# Recognition of ArsC by a helical minibinder

Target, the bacterial arsenate reductase ArsC: MLVICTHNAARSQMAEALLRWMAGETFEVYSAGTEPKAVHPLTIRVLEEMGIPTEGLRSKGVDEFLGQSFDFVITVCDQAKERCPVFPGGEQIHWSFPDPSAVQGSEEEQLEFFRRVRDMIAQRLRLWLSVTLREQRRGSVP

Starting binder, 76 residues: SSKREMRRMFRAMQRMYRIVKRLLRRVKRLARQGRLSRRTKRRFYRILRKLLQQEGVDIPRTYRLIEEMIEILDNA

Here is the predicted structure of the unmutated complex.
């Protein structure tokens, strides 16, 4: 699975870490950005608050994955949907999550929005995985 | 990207998740009662998959897909 946003600093990193935690035995999970930047410190903090491993999270460009096929390619922001290169062989999904780093305010206010975006992503993934894993079990049994 | 827009998105997503959780509880209840065929259950989850893979949560399509799922369970 490949999760793509613009900067690979918040939303796609949250999704990578959460997916790997929930379903890493079933999926190899990666994330990338169309214009990569450093991983946001609050991204790391809100994942660690849930006890989710953050070791090895780094911002990566989509160019590292060109020519590879993925069962699922998930864009999590509108700019990434428009700029995402075509990846062969898989299902393409777009989920629009708000950008927690766009919130103007104190660090405490920003942290609250990072937590809310983390929880939105986690809830969406939990439900999607329950459906997706059920379909794979049905479709694979001869 | 404003705080108002983000709060609106949070509320819309929470409303959708509450509805989906209620429908999933109803599916489990009907299944325990032996009132769901495999075909009916497959049809329900196919629609739920469409809902969960769509772009946003505050659109007419979301409510149409929810209505289809409700109708499937009502006719079970």
């Amino acid at each position: 699975m490949l999760v793509i946003c613009t900067h690979n600093a918040a939303r796609s990193q949250m999704a990578e870490a959460l997916l790997r935690w929930m379903a890493g035995e079933t999926f190899e999970v990666y994330s990338a950005g169309t214009e990569p930047k450093a991983v946001h410190p609050l991204t790391i903090r809100v994942l660690e608050e849930m006890g989710i491993p953050t070791e090895g999270l780094r911002s990566k460009g989509v160019d590292e994955f060109l020519g590879q096929s993925f069962d699922f390619v998930i864009t999590v922001c509108d700019q990434a949907k428009e700029r995402c290169p075509v990846f062969p062989g898989g299902e393409q999904i777009h989920w629009s999550f708000p950008d927690p780093s766009a919130v103007q305010g104190s660090e405490e206010e920003q942290l609250e929005f990072f937590r809310r975006v983390r929880d939105m992503i986690a809830q969406r993934l939990r439900l999607w995985l329950s459906v997706t894993l059920r379909e794979q079990r049905r479709g694979s049994v001869p | 990207s404003s705080k108002r827009e983000m709060r609106r998105m949070f509320r819309a997503m929470q409303r959708m998740y509450r509805i989906v959780k209620r429908l999933l509880r109803r599916v489990k209840r009907l299944a325990r009662q032996g009132r769901l065929s495999r075909r009916t259950k497959r049809r329900f989850y196919r629609i739920l998959r469409k809902l969960l893979q769509q772009e946003g949560v505050d659109i007419p399509r979301t409510y149409r897909l929810i209505e289809e799922m409700i109708e499937i369970l009502d006719n079970a």

The site centres on a helical stretch of the target from Glu109 to Glu135, flanked by a strand carrying Glu91 to Trp95 and a loop bearing Pro98 and Val103. Binder helix 1 lies against Pro98, Phe113 and Met120, while helix 2 reaches Trp128, Val131 and the strand. Residues numbered above 76 are the target's, and the rest are the binder's unless stated otherwise.

All structures and binding effects here are computed rather than measured, and may be mistaken. Each step applies swaps to the reference, the best design so far, which is initially the starting binder.

## The two contact helices

Step 1 combines Gln14Asn, Tyr17Lys and Leu48Tyr. Gln14 hydrogen-bonds to Gln123, Tyr17 lies against Gln123, Arg124 and Leu127, and Leu48 touches Val131. Should the binder carry these swaps, its predicted affinity falls sharply. No reliable pose emerges. A shorter amide may miss Gln123, and lysine may be repelled by Arg124, but neither effect is isolated.

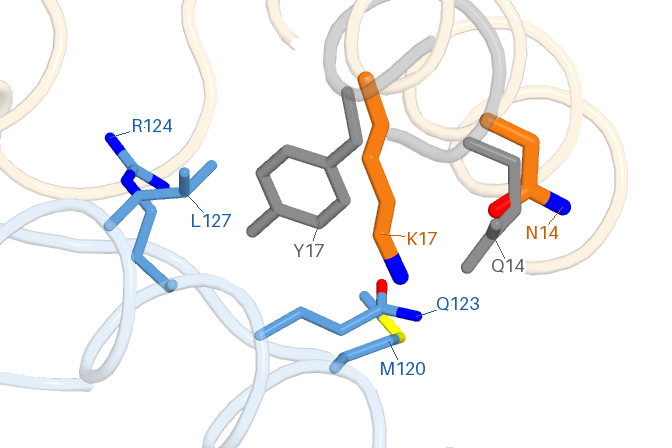
Tyr17Lys and Gln14Asn, laid onto the reference pose near Gln123, Arg124 and Leu127, with old side chains gray, new ones orange and target residues blue. Dashes in these pictures mark polar contacts in a single prediction; the text follows the consensus of the predictions, so the two can differ.

Step 2 makes Phe10Trp, Tyr45Arg and Gln54Thr. Phe10 nestles among Pro98, Phe113, Arg116, Val117 and Met120, Tyr45 rests on Arg134, and Gln54 grazes His94, Trp95 and Arg124. Once this variant is considered, binding is expected to decrease. Trp10 keeps only Arg116 and Met120, suggesting that the larger ring fits poorly. Arg45 brings like charge near Arg134, while Thr54 remains marginal.

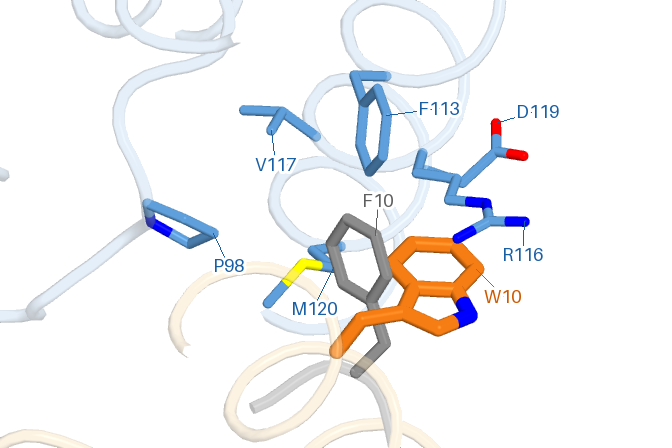
Phe10Trp beside Pro98, Phe113, Arg116, Val117 and Met120.

Step 3 pairs Met6Lys with Gln14Glu. Met6 contacts Pro98, Val103 and Phe113, and Gln14 bonds to Gln123. Prediction places the pair far below the reference, with no dependable arrangement of the complex. Burying a charge in the nonpolar patch around position 6 is a plausible cost, though Glu14 may contribute.

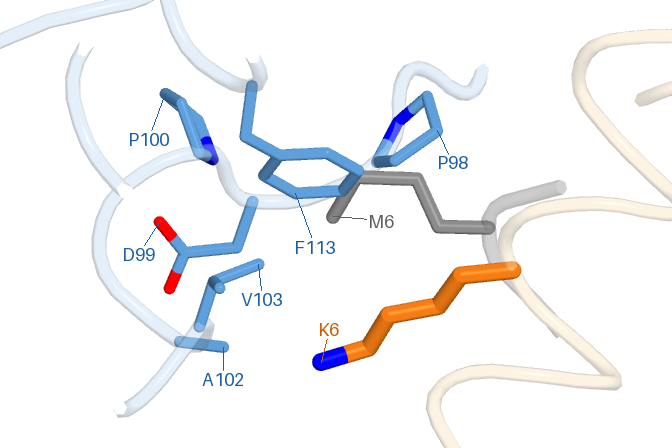
Met6Lys near Pro98, Val103 and Phe113.

Step 4 tests Tyr45Arg alone, replacing the ring that rests on Arg134. Following this swap, the binder is predicted to bind much more weakly, and its placement becomes uncertain. An aromatic face suits a neighbouring arginine, whereas a second positive charge probably repels it. Why the same swap costs less in step 2 is unexplained.

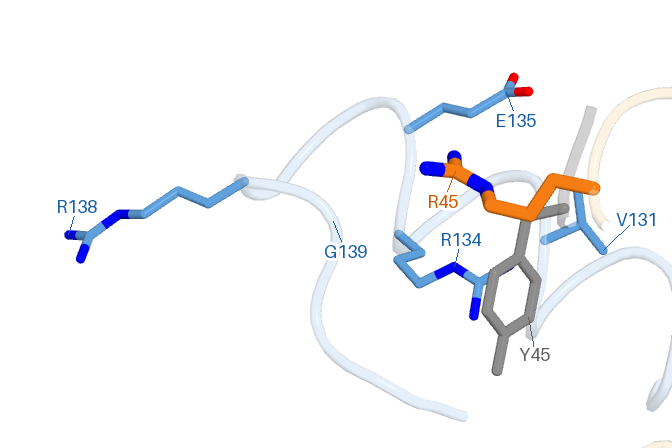
Tyr45Arg near Val131, Arg134 and Glu135.

Step 5 joins Lys3Ala and Phe10Met. Lys3 touches Val103 and Phe113, bonds to the Gln104 backbone and forms a salt bridge with Glu109; Phe10 occupies the adjacent hydrophobic patch. With both swaps, computed affinity drops steeply, and no convincing pose remains. Alanine cannot make the lysine's polar contacts, and flexible methionine may fill the patch less well than a ring.

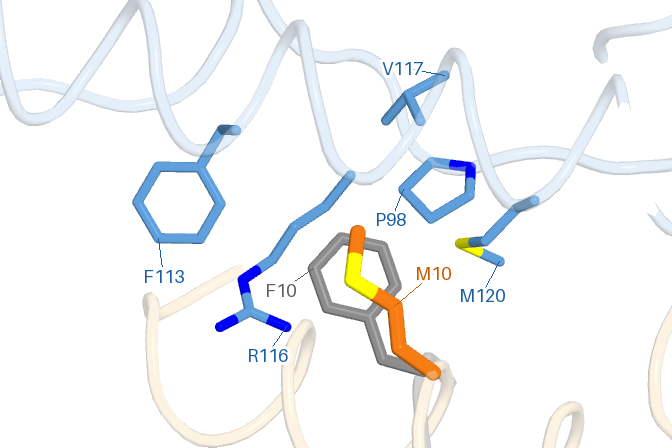
Phe10Met among Pro98, Phe113, Val117 and Met120.

Step 6 introduces Leu52Phe and Gln54Ala. Leu52 packs against Leu127 while its backbone hydrogen-bonds to Trp95 and Arg124; Gln54 is peripheral. Binding of this variant is expected to decrease greatly. The model cannot place it with confidence. A rigid ring at 52 might push those backbone bonds out of reach.

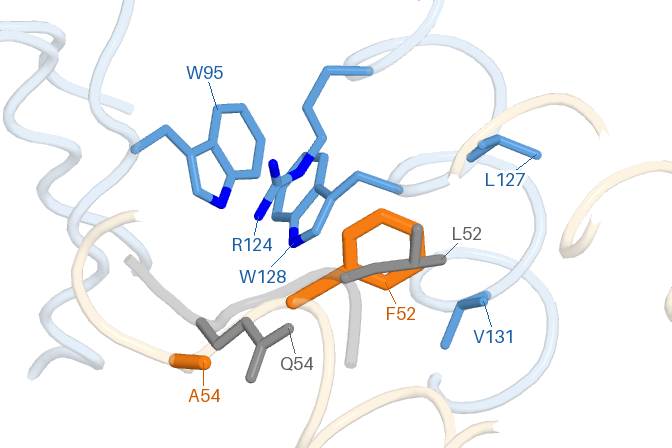
Leu52Phe and Gln54Ala near Trp95, Arg124, Leu127 and Trp128.

## Helix 1 and the binder's amino terminus

Step 7 makes Ser1Ile, Tyr17Gln and Arg42Glu. Only Tyr17 has steady partners, namely Gln123, Arg124 and Leu127. The computation puts the variant about level with the reference, which is retained. Gln17 still meets Gln123 and Leu127 and bonds to the Arg124 backbone, so a ring seems dispensable here. Ile1 reaches Ala102 and Glu42 pairs with Arg138, but Lys3 loses its bond to Gln104. Added contacts need not bring a net gain.

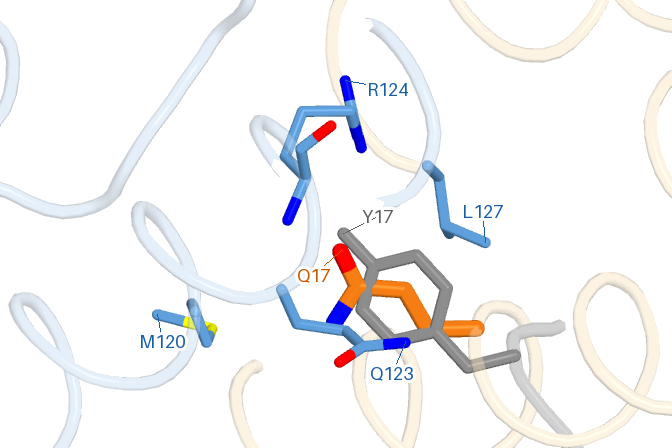
Tyr17Gln beside Gln123, Arg124 and Leu127.

Step 8 is Met6Ile alone, at the position touching Pro98, Val103 and Phe113. Following this swap, the binder is predicted to bind far more strongly, and it becomes the reference. Ile6 keeps Pro98 and Phe113 and exchanges Val103 for Arg116 and Val117. Ser2 now meets Ala102 and Val103, while Phe10 gives up Phe113 and Val117. A compact, branched hydrocarbon probably seats this end of the helix better than either methionine or lysine.

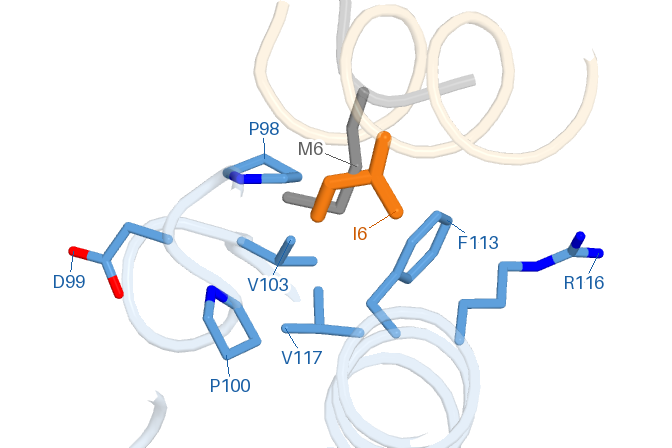
Met6Ile among Pro98, Val103, Phe113, Arg116 and Val117.

## Helix 2 and the target's strand

Step 9 combines Arg49Tyr and Val57Tyr. Arg49 forms salt bridges with Glu91 and Glu135 and leans on Val131, whereas Val57 only brushes Arg124. Should the binder carry both tyrosines, its predicted affinity falls. Tyr49 hydrogen-bonds to Glu91 and touches Val131 and Thr132, and Tyr57 bonds to Arg124. These contacts apparently do not repay the lost salt bridges and Gln53's release of Ile93 and Trp128.

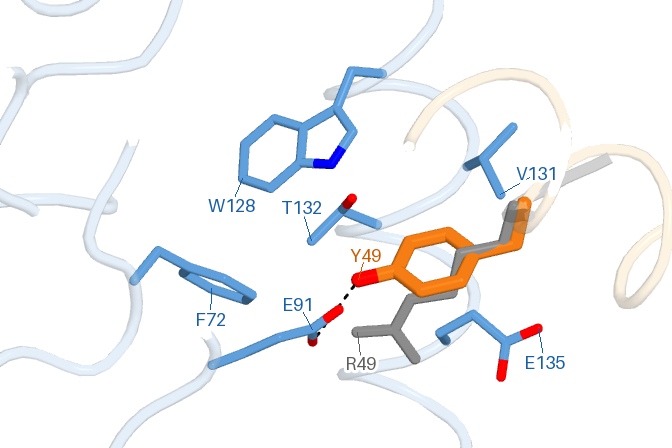
Arg49Tyr near Glu91, Val131, Thr132 and Glu135.

Step 10 pairs Leu48Met, at the Val131 contact, with Met69Leu, in helix 3 and without a steady partner. Binding is expected to increase, and both swaps enter the reference. Met48 still touches Val131, and Leu69 stays off the target. Elsewhere, Lys3 regains its bond to Gln104, Tyr45 gains one to Arg134, and Ile6 loses Val117. The benefit may be indirect and cannot be assigned to either swap.

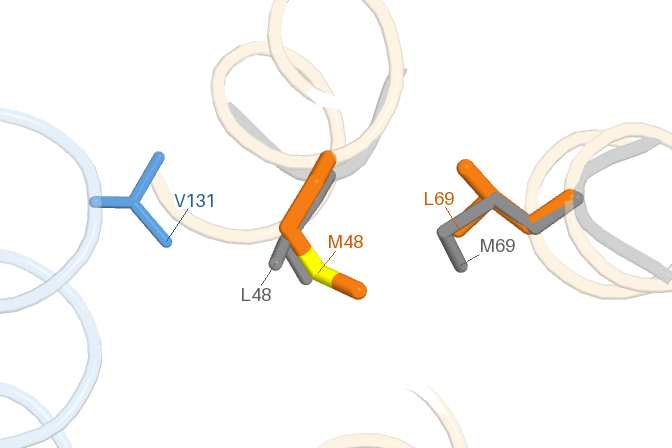
Leu48Met and Met69Leu, shown with Val131.

Step 11 makes Ser1Gln and Gln53Glu. Ser1 has no lasting contact, while Gln53 packs against Ile93 and Trp128 and hydrogen-bonds to the latter. Prediction ranks the pair above the reference, and both are kept. Gln1 skims Asp99, and Glu53 preserves the glutamine's contacts despite the like charge of nearby Glu91. Phe10 recovers Pro98, Phe113 and Val117, although some other helix 1 contacts lapse. The local changes do not clearly explain the gain.

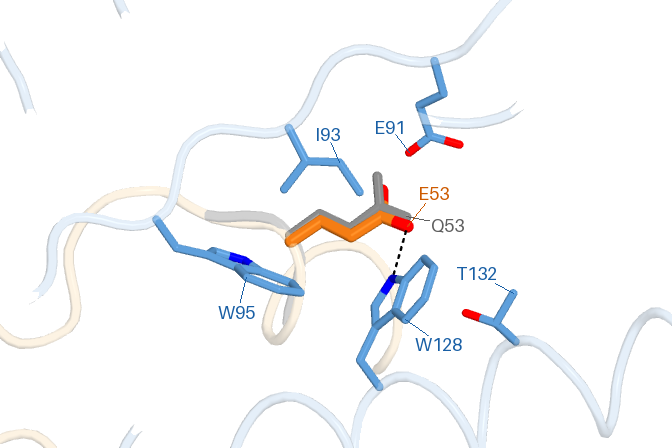
Gln53Glu beside Glu91, Ile93 and Trp128.

Step 12 joins Arg7Ile and Glu53Arg. Arg7 pairs with Glu112 and lies on Phe113, and Glu53 holds Ile93 and Trp128. Following these swaps, modelled binding is weaker. Ile7 finds no steady partner. Arg53 gains a salt bridge with Glu91 and a bond to the Gln92 backbone but leaves Trp128. The binder shifts, helix 2 gathers around Glu135, and Lys3 loses Val103, Gln104 and Glu109. A locally attractive charge pair seems not to offset these losses.

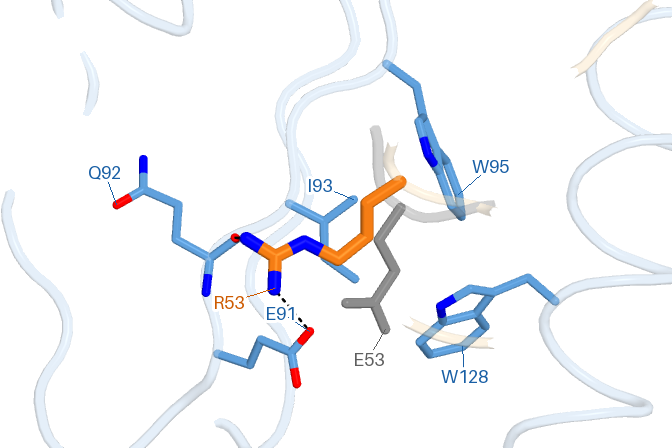
Glu53Arg near Glu91, Gln92, Ile93 and Trp128.

## The rim and centre of the interface

Step 13 makes Lys21Ala, Leu24Ala and Glu55Arg. Lys21 bonds to Gln123, and Leu24 lightly touches Leu127, Ser130 and Val131. Glu55, near Asp78, pairs with Lys81 and rests on His94. With this trio, predicted affinity falls sharply, and no trustworthy pose is found. Reversing the charge facing Lys81 could be responsible, as could trimming the two helix 1 side chains.

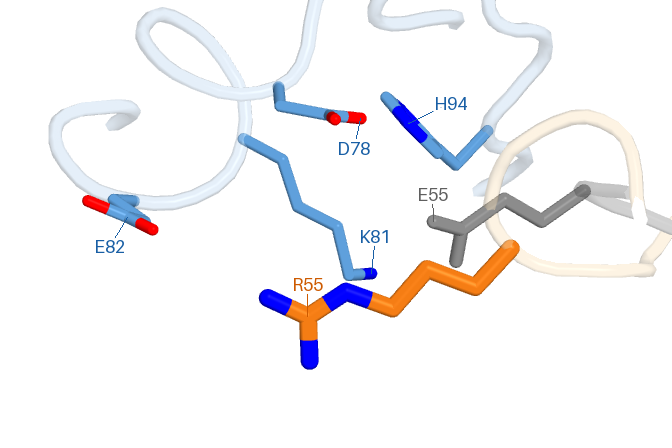
Glu55Arg near Asp78, Lys81 and His94.

Step 14 pairs Met9Phe with Leu52Asp. Met9 touches Pro98, and Leu52 now packs against Leu127, Trp128 and Val131. Binding is expected to decrease greatly, with the binder's position unresolved. Aspartate would bury a charge among nonpolar groups, a likely penalty, though the effect of Phe9 is not separated.

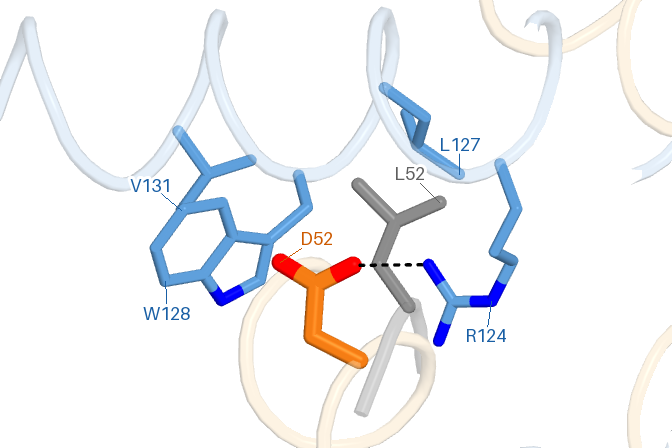
Leu52Asp among Arg124, Leu127, Trp128 and Val131.

Step 15 combines Met48Ser, Leu51Gln and Leu52Phe. Met48 and Leu51 make glancing contact with Val131 and Arg124 respectively, and Leu52 occupies its nonpolar niche. The computation places this variant far below the reference and yields no credible pose. Together with steps 6 and 14, this suggests that position 52 needs leucine's size as well as its hydrophobicity, although it is never changed alone.

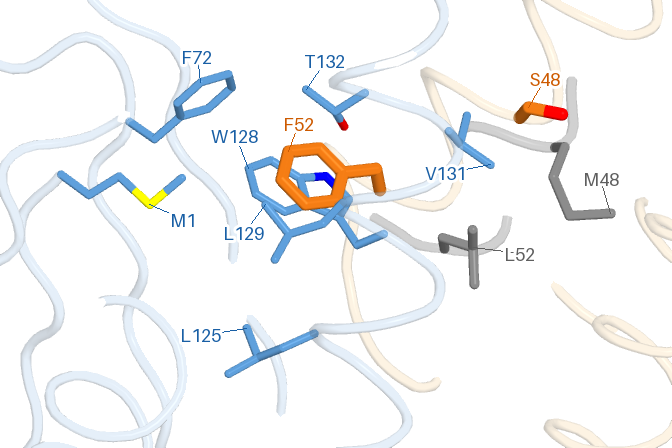
Leu52Phe and Met48Ser laid onto the reference pose, with target residues including Trp128, Val131 and Thr132.

Step 16 makes Met9Gln, Met16Phe and Arg39Lys. Met9 lies on Pro98, Met16 lies on Arg124, and Arg39 has no steady partner. Following these swaps, the binder is predicted to bind more strongly, and all three are kept. Gln9 and Phe16 retain the same partners, Lys39 stays free, and Met13 gains Pro98. An aromatic ring may suit Arg124 better, but no swap can be credited individually.

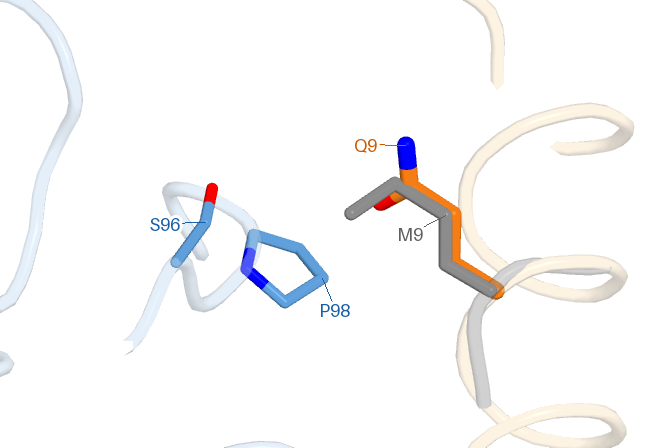
Met9Gln beside Ser96 and Pro98.

## What ArsC asks of a binder

The best design comes from step 16 and carries Ser1Gln, Met6Ile, Met9Gln, Met16Phe, Arg39Lys, Leu48Met, Gln53Glu and Met69Leu. It is predicted to bind far better than the starting binder, with a confidently modelled interface.

Its sequence: QSKREIRRQFRAMQRFYRIVKRLLRRVKRLARQGRLSRKTKRRFYRIMRKLLEQEGVDIPRTYRLIEELIEILDNA

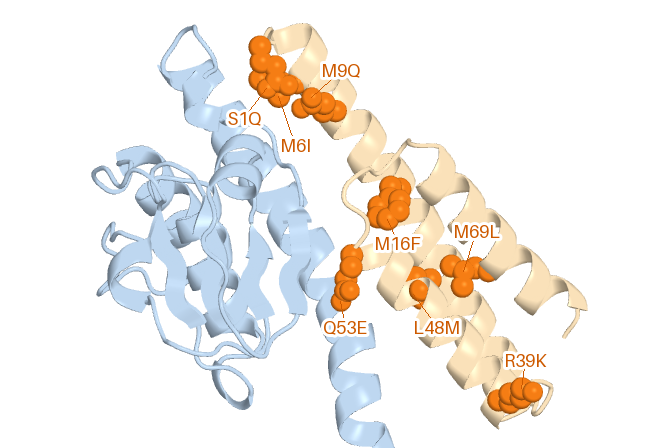
The final complex, with the target pale blue, the binder pale orange and side chains that differ from the start as orange spheres.

The predictions favor two hydrophobic anchors. On helix 1, branched Ile6, aromatic Phe10 and Met13 cover the target's Pro98, Phe113 and Met120, with isoleucine at 6 the only gain traced to a single swap. On helix 2, Leu52 fits against Leu127, Trp128 and Val131 while its backbone bonds to Trp95 and Arg124.

Around these anchors, they favor rings at 45 and perhaps 16, facing Arg134 and Arg124, and Gln14 reaching Gln123. Positive Lys3 complements Glu109, Arg49 spans Glu91 and Glu135, and negative Glu55 meets Lys81. Position 53 suits glutamate or glutamine bonded to Trp128, while 9 and 17 can accept glutamine.

The clearest thing to avoid is arginine at 45. On the evidence of combined swaps, the predictions also disfavor charge at 6 or 52, larger rings at 10 or 52, methionine at 10, and giving up established salt bridges for new contacts.